Client: The target is holo-[acyl-carrier-protein] synthase from a Bacillota bacterium, possibly just one domain of it. Where does the binder sit?

Consultant: On a face built mostly from strands, with helical residues alongside. Nothing here is measured: all structures and outcomes are computed predictions.

Client: The target sequence is: MKIGCDIVDLRRLQLDNDVFVRGVLSQKEREIFVLRNDKRSFLGGRFAAKEAFLKALGSGLSGARMNEIEISYLEGGQPILIYQRKEYQVSISHDGDYAIAIVII

The starting design, an 82-residue minibinder, is: MRTAFMRLKGVTREDLEELARDLREAMEEFARAINRRDPRARVNFRVILETEDGVFLVMTLRREGGKAVVRVRVEPAEELNQ

Backbone model:
Amino acid sequence: MKIGCDIVDLRRLQLDNDVFVRGVLSQKEREIFVLRNDKRSFLGGRFAAKEAFLKALGSGLSGARMNEIEISYLEGGQPILIYQRKEYQVSISHDGDYAIAIVII
Amino acid sequence: MRTAFMRLKGVTREDLEELARDLREAMEEFARAINRRDPRARVNFRVILETEDGVFLVMTLRREGGKAVVRVRVEPAEELNQ
């Protein structure tokens, strides 16, 4: 069992950089993103979660791509991380200028 | 303070202690970077990982005395001297 953790400075997110956004978010996540008012928090939490996952997996960006990882929410409102049809536990929190995520593999 | 919470299945206290060590190392690196680069940034996080047996890993990242400080512990403290 391995843990991944990442903290993201929300102020540094390149919301206006379409290449960056499409590199981080899956197609399904992008469809939600365009409708959200809290775009910075939405992107930042998912970026932190995907970075945490990649750290726990032991792969750099050359092994797995962030837009192939998807954050989805179960009926109870808890998030889950999906990669290659497998589900992983994830927790995401935002406070002030930062988001934090924890992933367990 | 926002809390990231996760309940873990099939995890022993020993596993959680090892996770605590790994989390401390990662978070101390972040704290050092924040203190050097962004000494006035607001940080106020708590992470709680709970086993089915009611053992908790608790991590905080908060400013104490003007510095971002990481504290990580496993609770209840092992009783301890066996």
């Amino acid at each position: 069992m391995k843990i991944g953790c990442d903290i993201v400075d929300l102020r540094r997110l390149q919301l206006d950089n379409d290449v960056f956004v499409r590199g981080v978010l899956s197609q399904k996540e992008r469809e939600i993103f365009v409708l959200r008012n809290d775009k910075r928090s939405f992107l930042g939490g998912r970026f932190a979660a995907k970075e945490a996952f990649l750290k726990a997996l032991g792969s750099g960006l050359s092994g797995a791509r962030m837009n192939e990882i998807e954050i989805s929410y179960l009926e109870g409102g808890q998030p889950i991380l999906i990669y290659q049809r497998k589900e992983y536990q994830v927790s995401i929190s935002h406070d002030g200028d930062y988001a934090i995520a924890i992933v367990i593999i | 303070m926002r809390t990231a919470f996760m309940r873990l299945k099939g995890v022993t206290r020993e596993d959680l202690e090892e996770l605590a060590r790994d989390l401390r190392e990662a978070m101390e690196e972040f704290a050092r970077a924040i203190n050097r680069r962004d000494p006035r940034a607001r940080v106020n996080f708590r992470v709680i990982l709970e086993t089915e047996d009611g053992v908790f890993l608790v991590m905080t990242l908060r400013r104490e005395g003007g510095k971002a400080v990481v504290r990580v512990r496993v609770e209840p403290a092992e009783e301890l001297n066996q």

Call the best design so far the template, and compare each mutant with it. What about D to Y at position 38 of the binder?

Consultant: D38, in a loop, makes a salt bridge with target R11 and a hydrogen bond to target Y98, close to the like charge of target D9. The mutant ranks far worse, and the model cannot place it reliably. Losing the charge that pairs with R11 may be responsible, as may the added bulk.

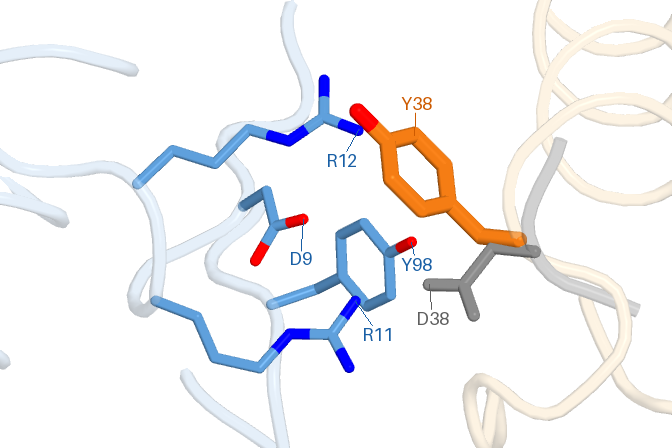
D to Y at position 38, overlaid on the earlier pose, with the old side chain gray, the new one orange and target D9, R11, R12 and Y98 blue. In every panel, a dashed line is a polar contact in that particular model; a bond that most other predictions lack is treated as absent in the text.

Client: And N to D at position 44?

Consultant: N44, on the second strand, only grazes target D95. The ranking is about the same. The aspartate puts a like charge near D95, while binder R2 gains a hydrogen bond to the backbone of target H94; the two may offset each other.

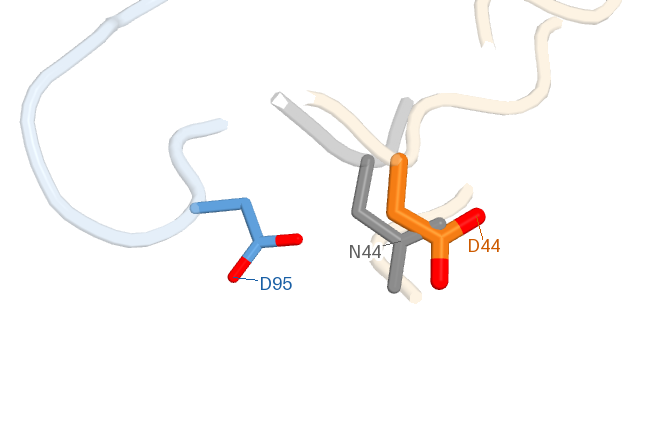
N to D at position 44, beside target D95.

Client: What does L to W at position 61 do?

Consultant: L61, on the third strand, brushes target I7. This mutant ranks level with the template. Tryptophan rests against I7 and binder M59 reaches target I100, so there seems to be room for a ring, but no reward.

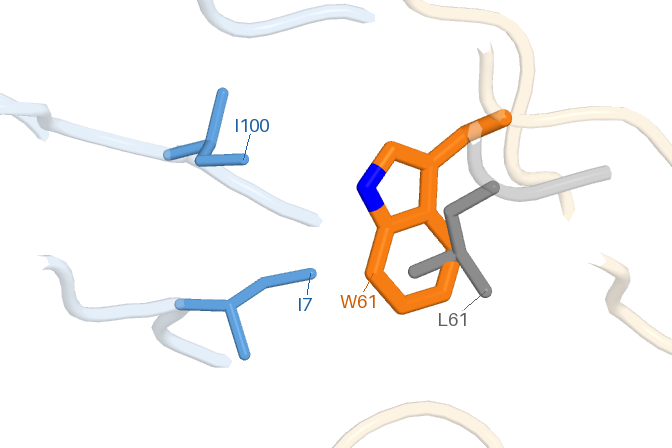
L to W at position 61, with target I7 and I100.

Client: How about R to M at position 7?

Consultant: R7, on the first strand, has a backbone hydrogen bond to target Q89. The ranking hardly moves. Methionine keeps that bond, which fits a contact that needs no particular side chain.

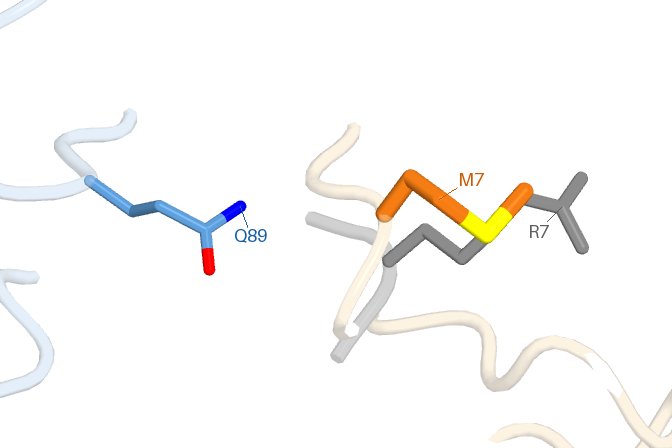
R to M at position 7, next to target Q89.

Client: What about F to E at position 30?

Consultant: F30, on the first helix, lies against target D6 and I7. The mutant ranks better and becomes the template. Glutamate still touches I7 and adds a salt bridge to target K55, while binder I34 also meets I7. The charge pair probably outweighs any repulsion from nearby D6.

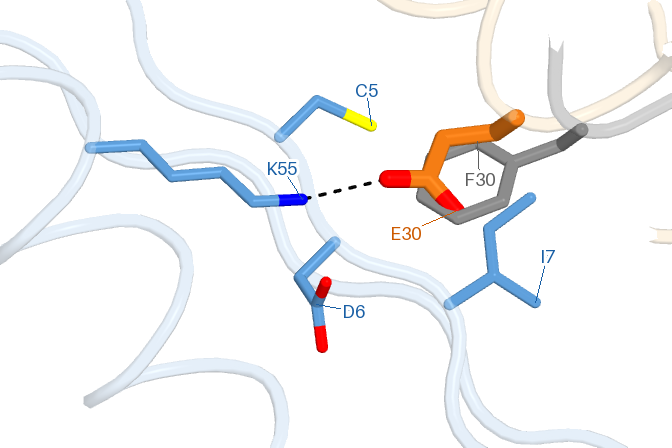
F to E at position 30, among target C5, D6, I7 and K55.

Client: And L to K at position 61?

Consultant: The leucine has only its light touch on target I7. With lysine the design ranks worse. K61 makes no lasting target contact, and binder L23 leaves target C5, although binder E30 gains packing on target D6 and binder N44 a backbone bond to target D95. Since leucine and tryptophan both serve, the position probably prefers a nonpolar side chain.

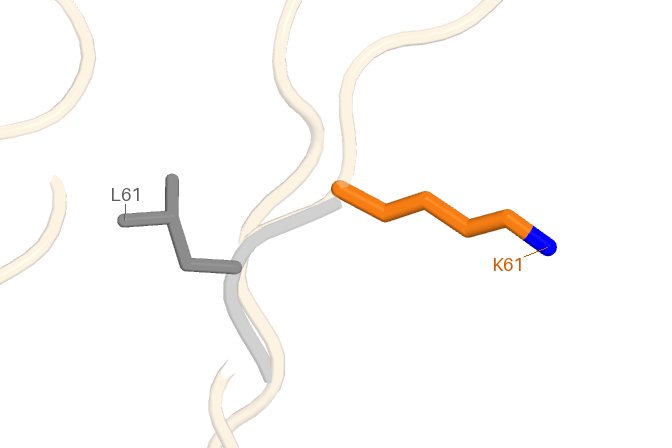
L to K at position 61, with the old binder overlaid on the new pose and no target residue near enough to draw.

Client: What happens with V to P at position 43?

Consultant: V43, in a loop, leans on target Y98. The two designs rank about equally. Proline gives up that contact and just skims target D95, to which binder N44 gains a backbone hydrogen bond. Valine's packing on Y98 appears dispensable.

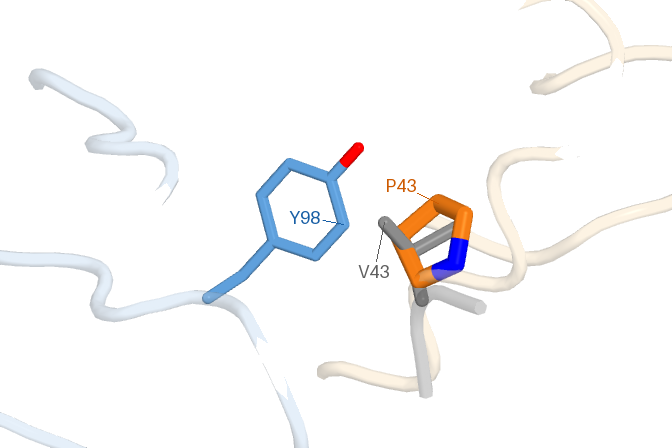
V to P at position 43, near target Y98.

Client: How does L to I at position 23 fare?

Consultant: L23, on the first helix, nestles against target I3 and C5. The mutant ranks worse. Isoleucine keeps I3 but loses C5; binder R2 also comes off target H94, and binder I34 off target I7. Shape probably matters, since isoleucine is similarly hydrophobic but branches closer to the backbone.

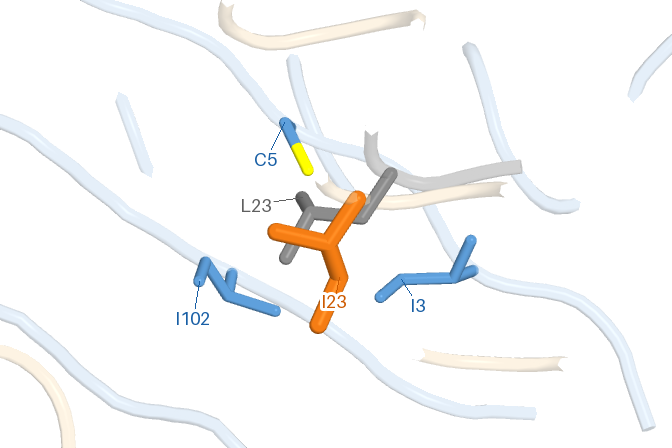
L to I at position 23, with target I3, C5 and I102.

Client: And A to Q at position 26?

Consultant: A26, on the same helix, has no consistent contact with the target. This one ranks far better and is the new template, carrying E30 with it. Glutamine hydrogen-bonds to the backbone of target I3 and C5, and binder D22 now touches I3. Its amide can both donate and accept hydrogen bonds, so it likely satisfies exposed backbone groups on that strand, which alanine cannot do.

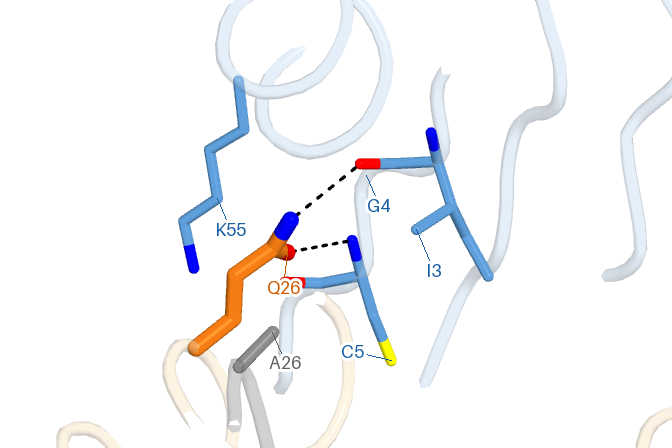
A to Q at position 26, alongside target I3, G4, C5 and K55.

Client: What about V to R at position 69?

Consultant: V69, on the fourth strand, makes no regular target contact. The ranking is essentially unchanged. Arginine finds no partner on the target either, which presumably explains it.

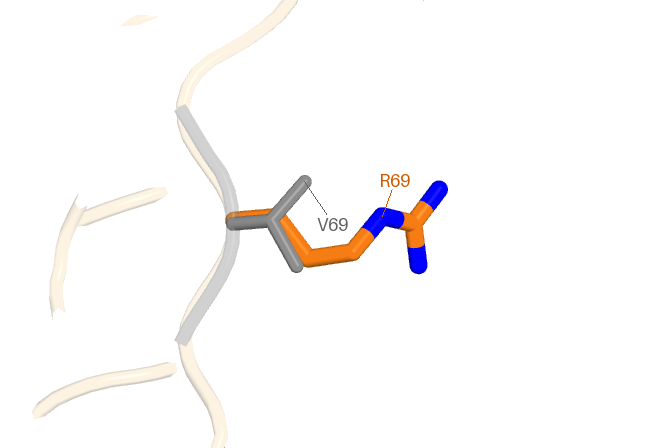
V to R at position 69, with no target residue near enough to draw.

Client: How about A to I at position 4?

Consultant: A4, on the first strand, lightly touches target S91, S93, I100 and I102. The mutant ranks about the same. Isoleucine packs against S91, S93 and I102, and other contacts form, but binder F5 loses its backbone bond to S91 and binder F45 its contact with target A99. Filling the space may cost as much as it gains.

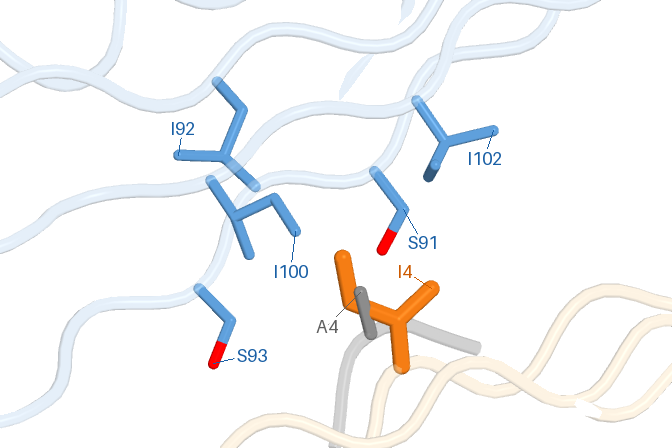
A to I at position 4, facing target S91, I92, S93, I100 and I102.

Client: What does V to P at position 43 do now that the template has Q26?

Consultant: The valine still leans on target Y98. Again the ranking holds steady. Proline now brushes target I7, and binder D38 loses its hydrogen bond to Y98, suggesting that this bond is not essential by itself.

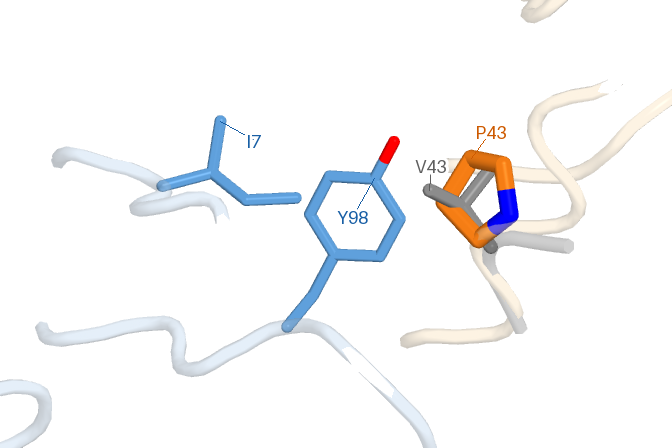
V to P at position 43, with target I7 and Y98.

Client: And R to K at position 2?

Consultant: R2, on the first strand, lies against target D95. There is no real change in rank. Lysine keeps both that contact and the positive charge, so it seems an adequate substitute.

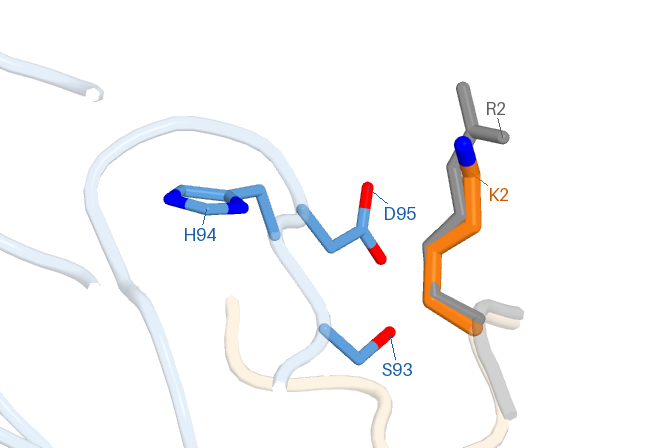
R to K at position 2, near target S93, H94 and D95.

Client: What about V to D at position 43?

Consultant: The template's valine offers target Y98 a nonpolar surface. The mutant ranks far worse. Aspartate touches Y98 and even hydrogen-bonds to it, but binder E30 and I34 both lose target I7, despite new contacts elsewhere. Given that proline is tolerated, the likely problem is placing a charge beside this hydrophobic patch.

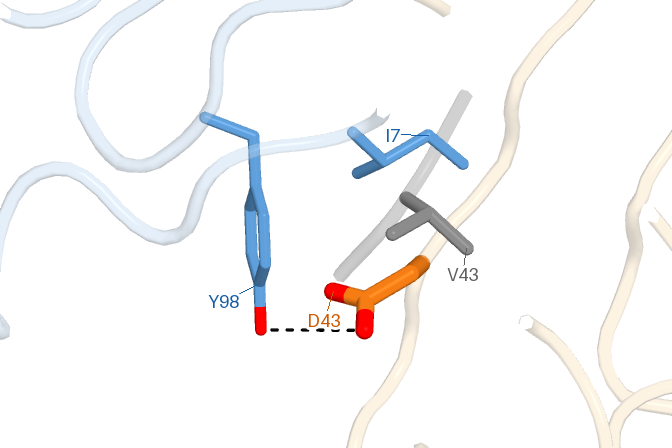
V to D at position 43, beside target I7 and Y98.

Client: How does V to N at position 11 do?

Consultant: V11, in a loop, touches target M1. It makes little difference to the ranking. Asparagine touches M1 too, so this contact apparently accepts a polar residue.

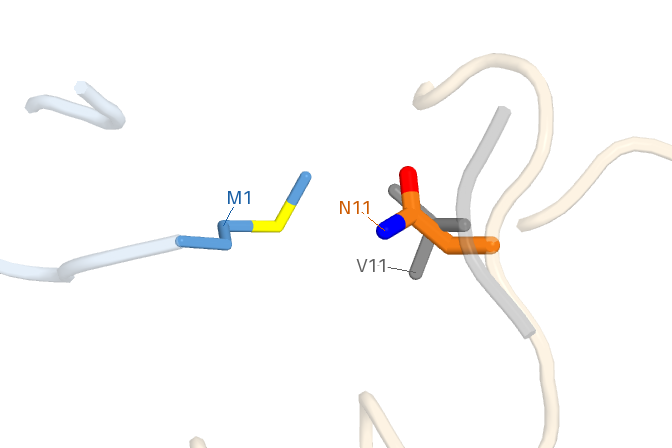
V to N at position 11, next to target M1.

Client: And L to K at position 23?

Consultant: The leucine sits against target I3 and C5. With this edit the design ranks far worse. Lysine retains only C5, and binder L19 comes away from target M1 and K2; new contacts with target S91 and Y98 do not compensate. A charge is probably costly in this nonpolar spot, and like isoleucine, lysine fails to bridge I3 and C5.

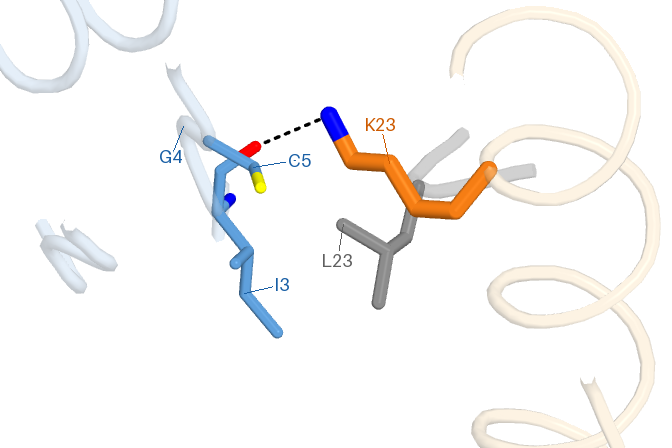
L to K at position 23, with target I3, G4 and C5.

Client: What about V to A at position 11?

Consultant: Here the valine's partner is still target M1. The mutant ranks on a par with the template. Even alanine keeps the contact, so size seems to matter little across the residues tried.

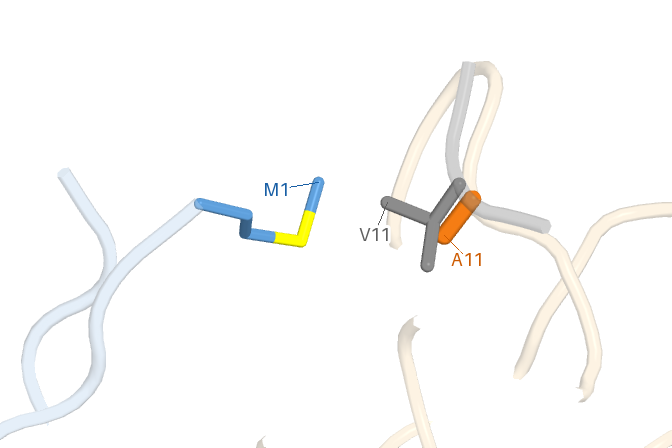
V to A at position 11, beside target M1.

Client: How about E to W at position 30?

Consultant: E30 pairs with target K55 and touches target I7, near the like charge of target D6. The mutant ranks far worse. Tryptophan spreads over target C5, D6, I7 and I100, but the salt bridge is gone and binder M27 loses C5 and I7. Both aromatics trail glutamate here, suggesting that the charge pair is worth more than broad packing; the larger ring may also crowd M27.

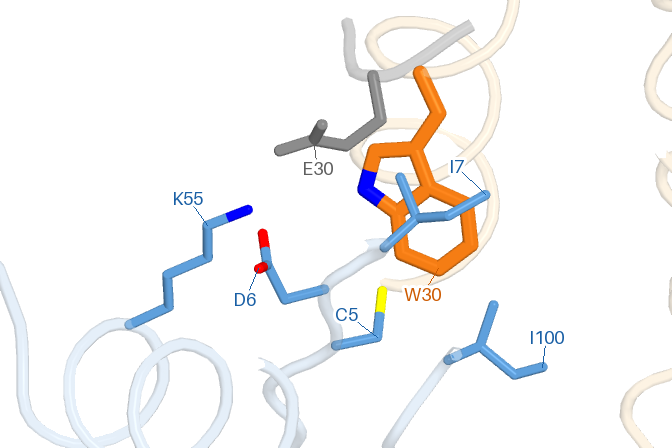
E to W at position 30, among target C5, D6, I7, K55 and I100.

Client: And D to E at position 53?

Consultant: D53, in a loop, has no sustained target contact. The ranking stays about where it was. Glutamate keeps the charge and does not engage the target either.

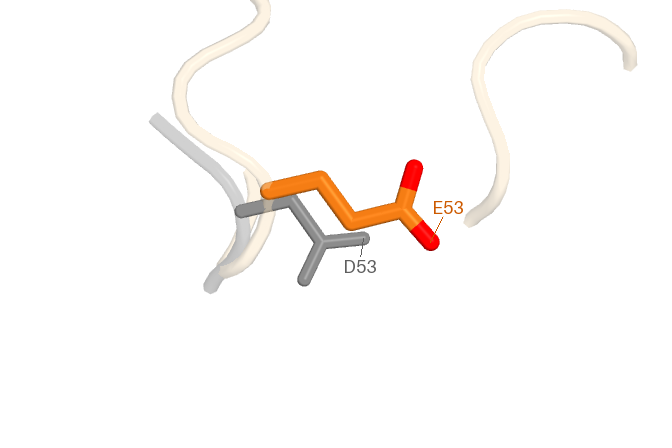
D to E at position 53, with no target residue near enough to draw.

Client: Which design comes out best overall?

Consultant: The one carrying just two edits, F to E at position 30 and A to Q at position 26. It ranks far better than the start, and its interface is predicted with confidence.

Its sequence is: MRTAFMRLKGVTREDLEELARDLREQMEEEARAINRRDPRARVNFRVILETEDGVFLVMTLRREGGKAVVRVRVEPAEELNQ

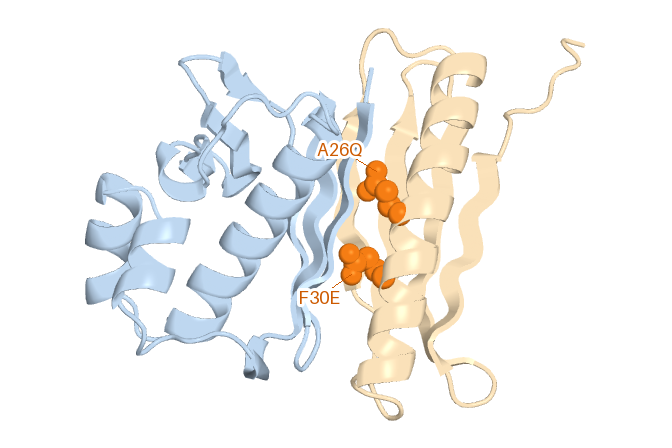
The final complex, with the target pale blue, the binder pale orange and the side chains that differ from the start as orange spheres.

Client: So what does this target want from a binder?

Consultant: The predictions favor a helix with well-placed polar groups amid nonpolar packing: glutamine at 26 for the backbone of target I3 and C5, glutamate at 30 for target K55, and leucine at 23 against I3 and C5. In the loop beyond, they favor keeping aspartate at 38 opposite target R11.

The binder's first strand adds backbone bonds to target Q89 and S91, while binder M6 and F45 pack across the target's strands, though neither of those side chains is varied here. Positions 2, 4, 7, 11, 44, 53 and 69 tolerate the replacements tried, without gain.

The predictions disfavor aromatics at 30, tyrosine at 38, isoleucine or lysine at 23, aspartate at 43 and lysine at 61. Those last three positions seem best kept nonpolar, and extra packing or an extra hydrogen bond does not by itself make a design rank better.